# Nanobody substitutions against ApaG

The target is the Co2+/Mg2+ efflux protein ApaG from Alteromonadaceae.

Target sequence: MTLADDIKISVVTQLLENQSVPAENRYAFAYTIHMRNLSHYTVQLRNRYWQITNGNNKTHEVSGAGVVGEEPILEPNGEYTYTSGAVLDTPVGSMQGHFEFEDPTGNMFLVPVPIFSFIKANSVN

Starting nanobody, numbered sequentially along the chain: QVQLVESGGGLVQPGGSLRLSCAASGFSVEFGNMAWFRQAPGKEREGVSWLSGVINKPTYVDSVKDRFTISRHNANNTVYLQMNMLKPEDTAIYYCAADEGDELNKHPKKYDYWGQGTQVTVSS

Predicted starting complex, target first:
Amino acid sequence: MTLADDIKISVVTQLLENQSVPAENRYAFAYTIHMRNLSHYTVQLRNRYWQITNGNNKTHEVSGAGVVGEEPILEPNGEYTYTSGAVLDTPVGSMQGHFEFEDPTGNMFLVPVPIFSFIKANSVN
Amino acid sequence: QVQLVESGGGLVQPGGSLRLSCAASGFSVEFGNMAWFRQAPGKEREGVSWLSGVINKPTYVDSVKDRFTISRHNANNTVYLQMNMLKPEDTAIYYCAADEGDELNKHPKKYDYWGQGTQVTVSS
């Protein structure tokens, strides 16, 4: 079992209708990330990396320090939740990537985020 | 050719109010990440307020919370900072900044575009 296995990530997405302009092919989605540290170590989120794929299979990448301007510290059993957004030019798409955390000795490790979807309502039919 | 132009600074007594404006050209304030930073003499530049482009949610540093309000007016492509209950420690040059990224960042190094700044002086 690695330290990364003890960092649990879950994601919820939502279309932001007030920030979307379908006539201009602008579809804004919120994604809310929940993190829980089940390890016995305090860790700190340092970096993020995303691949964002639209409904036409066009992918772009986003990377940078922290999330929403923060580098949260997760103590044992600690939790952190944040919401951010992505703009797609299609009403469906997907996202995947990883977070990079620092352990108490200064070693870096990656926590993958499995692919998750953006879907406009009424696309199920 | 992004250009950000701040205005509305000046001299004001403690407890007074000012409204700063940041007029943008070559950049959309409606969907961009917009921020106000300030720098007092001899101090590092610090964040004051941020407005996320995608989520459209304002955020403030604790020292100005409940006194300052960031907003945008899409028709004139302008961002405002309404500053109420001004204190001498608010004295600084205020800078408008913009970033095209999808996710808001609070750190000044992540902002690609900056205005020239406008002076706010709160005299005792």

All structures and binding effects described here are computed predictions, not laboratory measurements.

## 1. I55A

What happens when Ile55, in the starting binder's CDR2, becomes alanine?

Result: The substitution is predicted to impair binding severely. Ile55 packs against target strand residues Thr83 and Ser84, whereas the mutant cannot be placed reliably. Alanine's methyl group is probably too short to cover that surface.

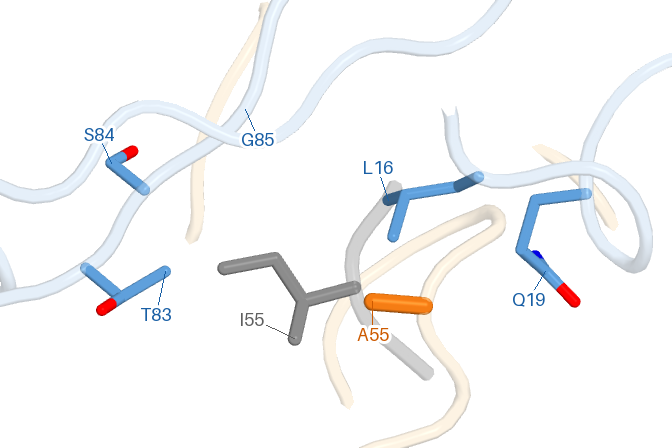
I55A laid onto the earlier pose, with the old side chain gray, the new one orange and target residues, including Thr83 and Ser84, blue. In every panel, a dashed line is a polar contact in that particular model; the text goes by what most predictions agree on, which may be fewer bonds.

## 2. D102S

How does serine compare with Asp102 in the binder's CDR3?

Result: Predicted binding is reduced. Asp102 only grazes the target's Ile52, His60 and Gly85 to Val87, yet serine leaves the pose uncertain. Such light contacts do not explain the loss, though the missing charge may matter.

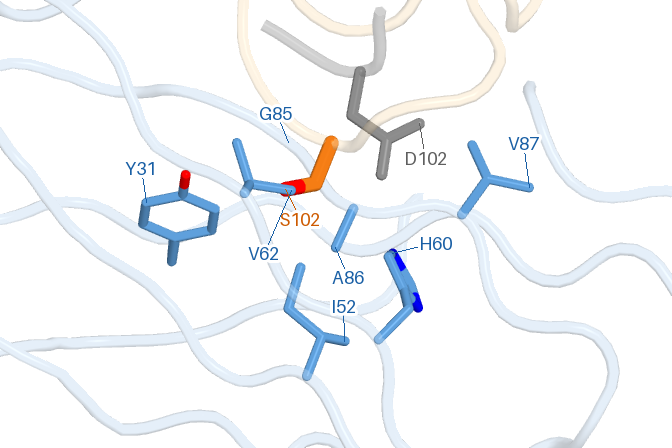
D102S near target Ile52, His60 and Val87.

## 3. F31S

What does serine do in place of the binder's CDR1 residue Phe31?

Result: The modelled interaction gets weaker. Phe31 rests against target Arg26, and no dependable pose emerges without it. An aromatic ring offers arginine a broad face that a small polar side chain presumably cannot replace.

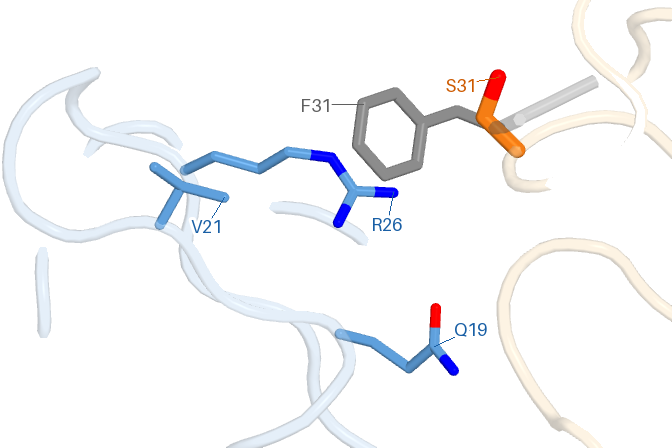
F31S beside target Gln19, Val21 and Arg26.

## 4. F31E+E103Q

What follows from glutamate at binder position 31 together with glutamine at CDR3 position 103?

Result: The pair is expected to hurt binding. Besides Phe31's contact with target Arg26, it alters a richly connected residue. Glu103 forms a salt bridge with the target's Arg48, hydrogen-bonds to its Ser84 and Val68 backbone, and packs against each. Neutral glutamine cannot form that bridge, but the mutant has no trustworthy pose, and either substitution could be responsible.

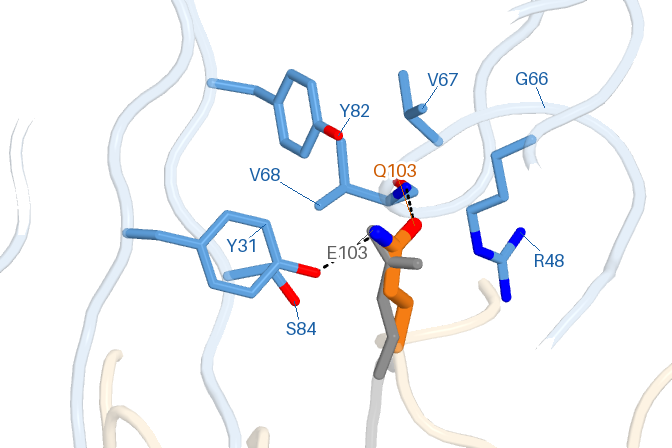
E103Q near target Arg48, Val68 and Ser84.

## 5. D102W

How does the binder respond to tryptophan at position 102?

Result: Tryptophan is predicted to diminish binding. Asp102's glancing contacts give way to an unresolved placement. Since small serine and bulky tryptophan both fall short, the lost carboxylate is a likelier common cause than size.

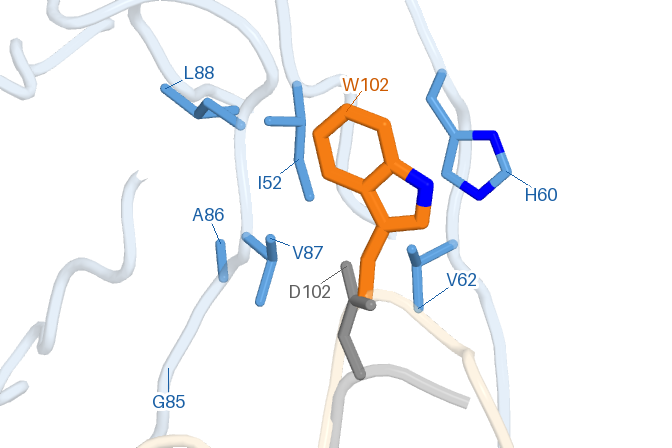
D102W near target Ile52, His60 and Val87.

## 6. N56D+L104R

What is the effect of adding an acid to the binder's CDR2 and a base to its CDR3?

Result: Predicted binding is reduced, and the starting design remains the current lead. Asn56 has no consistent target partner, while Leu104 just brushes target Val68 and Gly69. The mutant's position on the target is unclear, so neither new charge can be singled out.

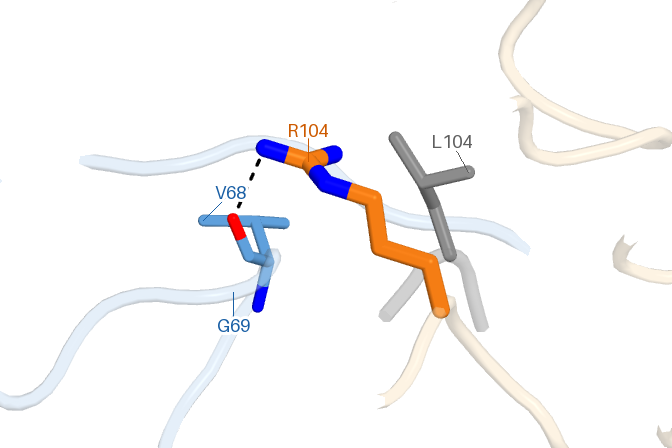
L104R beside target Val68 and Gly69.

## 7. L104I

What changes when the binder's Leu104 becomes its isomer, isoleucine?

Result: The substitution is predicted to boost binding greatly, and this mutant becomes the current lead. Where leucine only skims the target loop, Ile104 packs against its Val68. Isoleucine branches closer to the backbone, which may put nonpolar surface just where the valine can meet it.

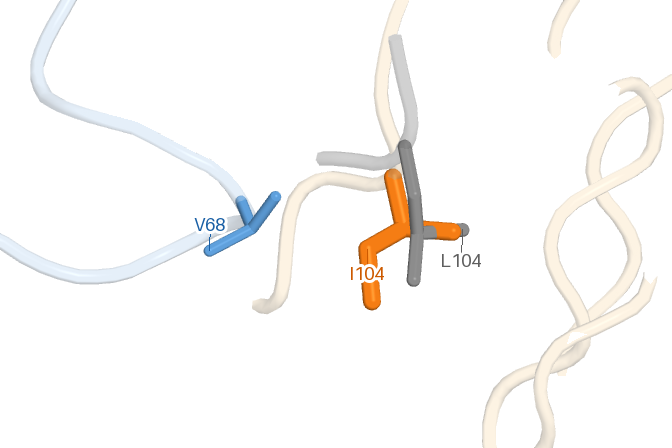
L104I beside target Val68.

## 8. D102T

With Ile104 in place, what does threonine do at binder position 102?

Result: The modelled interaction gets much weaker. In the current lead, Asp102 has firmer contacts than at the start, forming a salt bridge with target Arg48 and packing against target Val62. Threonine cannot supply the charge, which plausibly explains why the mutant settles into no clear pose.

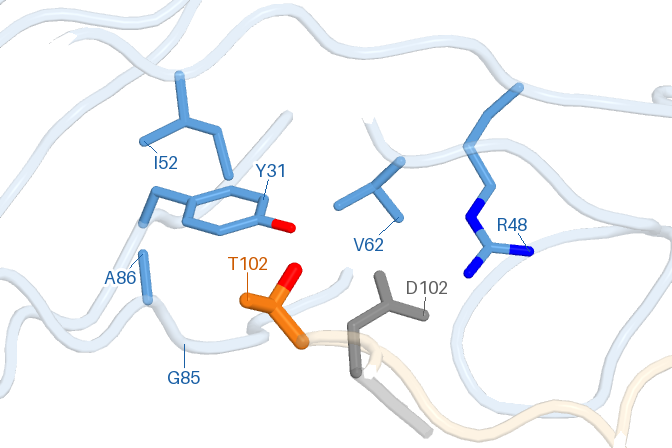
D102T near target Arg48 and Val62.

## 9. E30R

What does reversing the charge at the binder's CDR1 position 30 do?

Result: Arginine is predicted to improve binding, and the mutant takes over as the current lead. Glu30 makes only marginal contact with target Arg26. Arg30 hydrogen-bonds to the backbone of target Gln19, engages that residue through its own backbone too, and packs against target Val21. Its length and hydrogen-bond donors seem well suited to this patch.

Elsewhere, binder Ile55 gains packing against target Ala30, while binder Glu103 loses a hydrogen bond to target Tyr31.

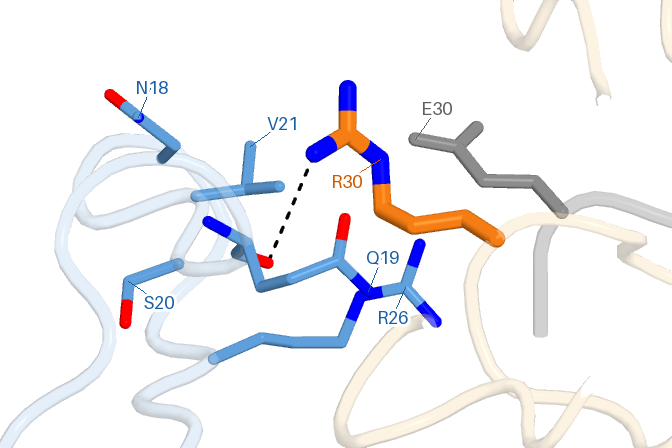
E30R near target Gln19, Val21 and Arg26.

## 10. D102T

How does threonine at position 102 fare in a binder carrying both Arg30 and Ile104?

Result: It is expected to hurt binding badly. Thr102 packs against target Val87, giving up aspartate's links to target Arg48 and Val62. Binder Glu103 recovers its bond to target Tyr31, but other contacts vanish: binder Arg30 with target Val21, binder Phe31 with target Val87, and the binder's Val54 backbone with target Gln19. Losing the salt bridge may therefore unsettle neighbouring loops.

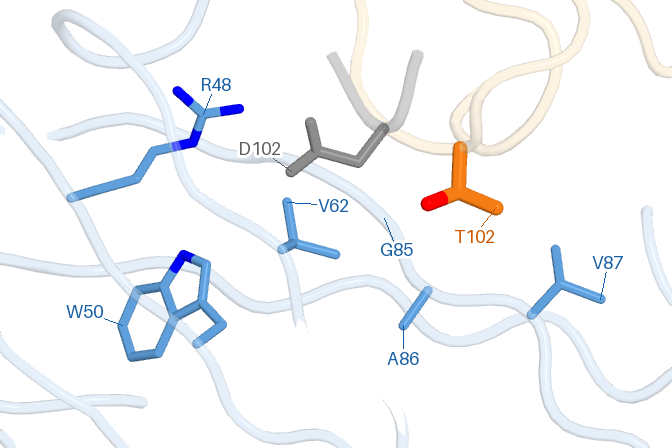
D102T near target Arg48, Val62 and Val87.

## 11. F31Y

What comes of adding a hydroxyl to the binder's Phe31 ring?

Result: Tyrosine is predicted to impair binding. In the current lead, Phe31 packs against target Arg26 and Val87. Tyr31 keeps the arginine contact, leans on target Gln19 and hydrogen-bonds to its backbone, but leaves Val87. The new polar bond apparently does not repay the lost hydrophobic packing. Like the serine mutant, this points to a preference for a nonpolar ring.

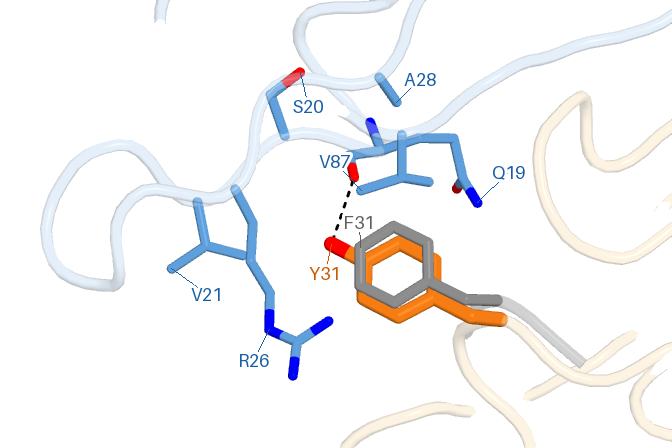
F31Y among target Gln19, Arg26 and Val87.

## 12. S52N+H107R

What happens with asparagine at the binder's CDR2 position 52 and arginine at its CDR3 position 107?

Result: Predicted binding is improved, and both substitutions carry into the current lead. Neither original residue holds a steady target contact. Arg107 has none either, and Asn52 only grazes target Ser84.

The effect may be indirect. Binder Arg30 gains packing against target Gln19 and binder Glu103 against target Val67, although binder Ile104 loses a backbone hydrogen bond with target Gly69. Neither substitution can be credited alone.

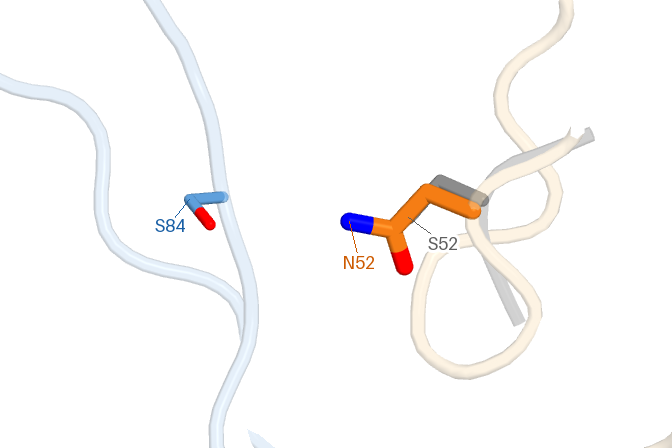
S52N beside target Ser84.

## 13. P108E

How does glutamate compare with Pro108 in the binder's CDR3?

Result: Predicted binding is essentially unchanged, and the current lead keeps proline. Neither residue engages the target consistently, which probably explains why such different side chains perform alike.

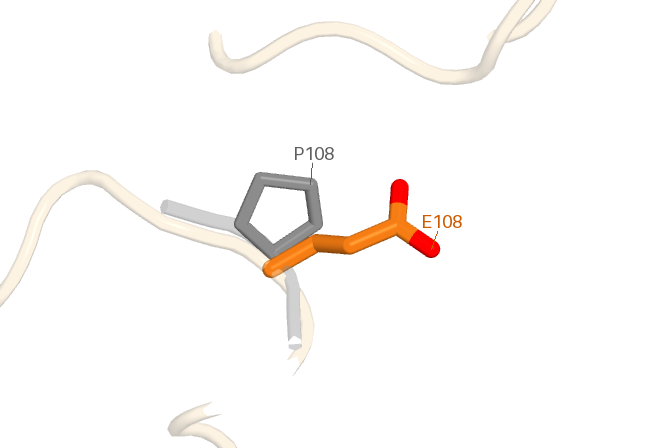
P108E, with no target residue close enough to be drawn.

## 14. I104R

What does arginine alone do at binder position 104?

Result: It is predicted to diminish binding sharply. Ile104's packing against target Val68 gives way to a hydrogen bond with that residue's backbone and a backbone-to-backbone bond with target Gly69. Binder Val54 gains contact with target Ala86.

However, binder Arg30 loses its bond to the target's Asn18 backbone and its packing against target Gln19, and binder Lys106 loses a salt bridge with target Glu70. A compact hydrophobic group seems to suit position 104 better than a long charged one, even one that makes hydrogen bonds.

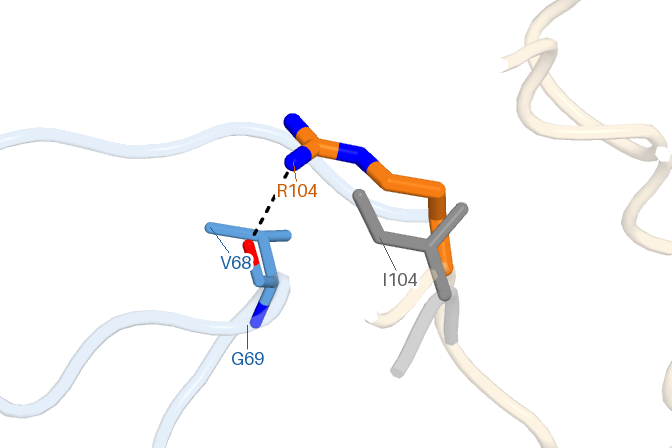
I104R beside target Val68 and Gly69.

## 15. D102T

Now that the binder also carries Asn52 and Arg107, how does threonine do at position 102?

Result: The modelled interaction gets weaker, so Asp102 stays. Thr102 trades the target Arg48 salt bridge and Val62 packing for a hydrogen bond from its backbone to target Ser84. Binder Asn52 also bonds to Ser84, while binder Glu103 exchanges its bond to that serine for bonds to target Tyr31 and Tyr82. This rearranged network may soften the loss, but does not appear to replace the charge pair.

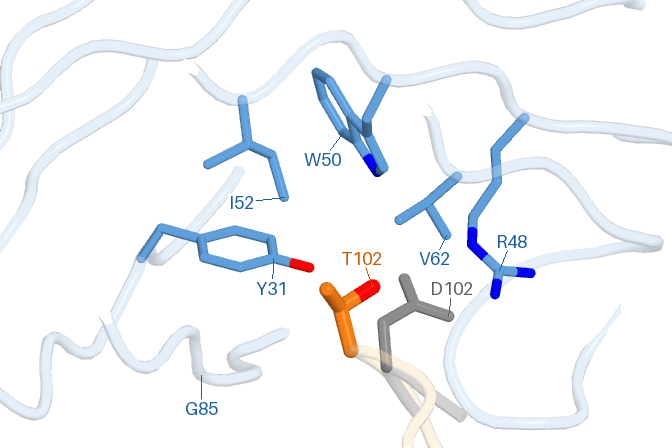
D102T near target Tyr31, Arg48 and Val62.

## What the predictions favor on ApaG

The best design overall is mutant 12, which carries E30R+S52N+L104I+H107R. It is predicted to bind far better than the starting nanobody, and its interface is modelled with confidence.

Final sequence: QVQLVESGGGLVQPGGSLRLSCAASGFSVRFGNMAWFRQAPGKEREGVSWLNGVINKPTYVDSVKDRFTISRHNANNTVYLQMNMLKPEDTAIYYCAADEGDEINKRPKKYDYWGQGTQVTVSS

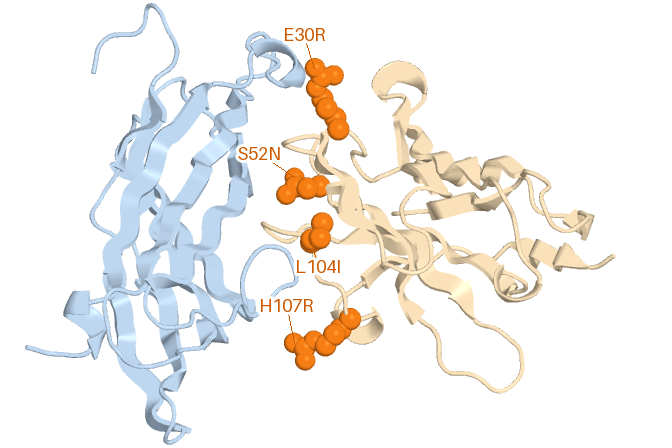
The final complex, with the target pale blue, the binder pale orange and the side chains that differ from the start as orange spheres.

In CDR3, the predictions favor acids at binder positions 102 and 103, both paired with target Arg48. The evidence is strongest for Asp102, since Glu103 changes only in a double mutant. Position 104 favors branched, nonpolar isoleucine against target Val68, and binder Lys106 adds a salt bridge to target Glu70.

In CDR1, they favor arginine at binder position 30, reaching the backbone of target Asn18 and Gln19, and phenylalanine at 31, against target Val21, Arg26 and Val87. Target Gln19 also bonds to the backbone of binder Gly53 and Val54 and to the binder's framework residue Arg72.

In CDR2, they favor a sizeable hydrophobic residue at binder position 55, covering target Leu16, Ala30, Thr83 and Ser84. Binder Asn52 and Arg107 are supported only as a pair, and position 108 tolerates glutamate.

The predictions argue against neutralizing binder position 102, shrinking 55, making 31 polar or placing arginine at 104. On this target, extra hydrogen bonds tend not to make up for a lost salt bridge or lost hydrophobic packing.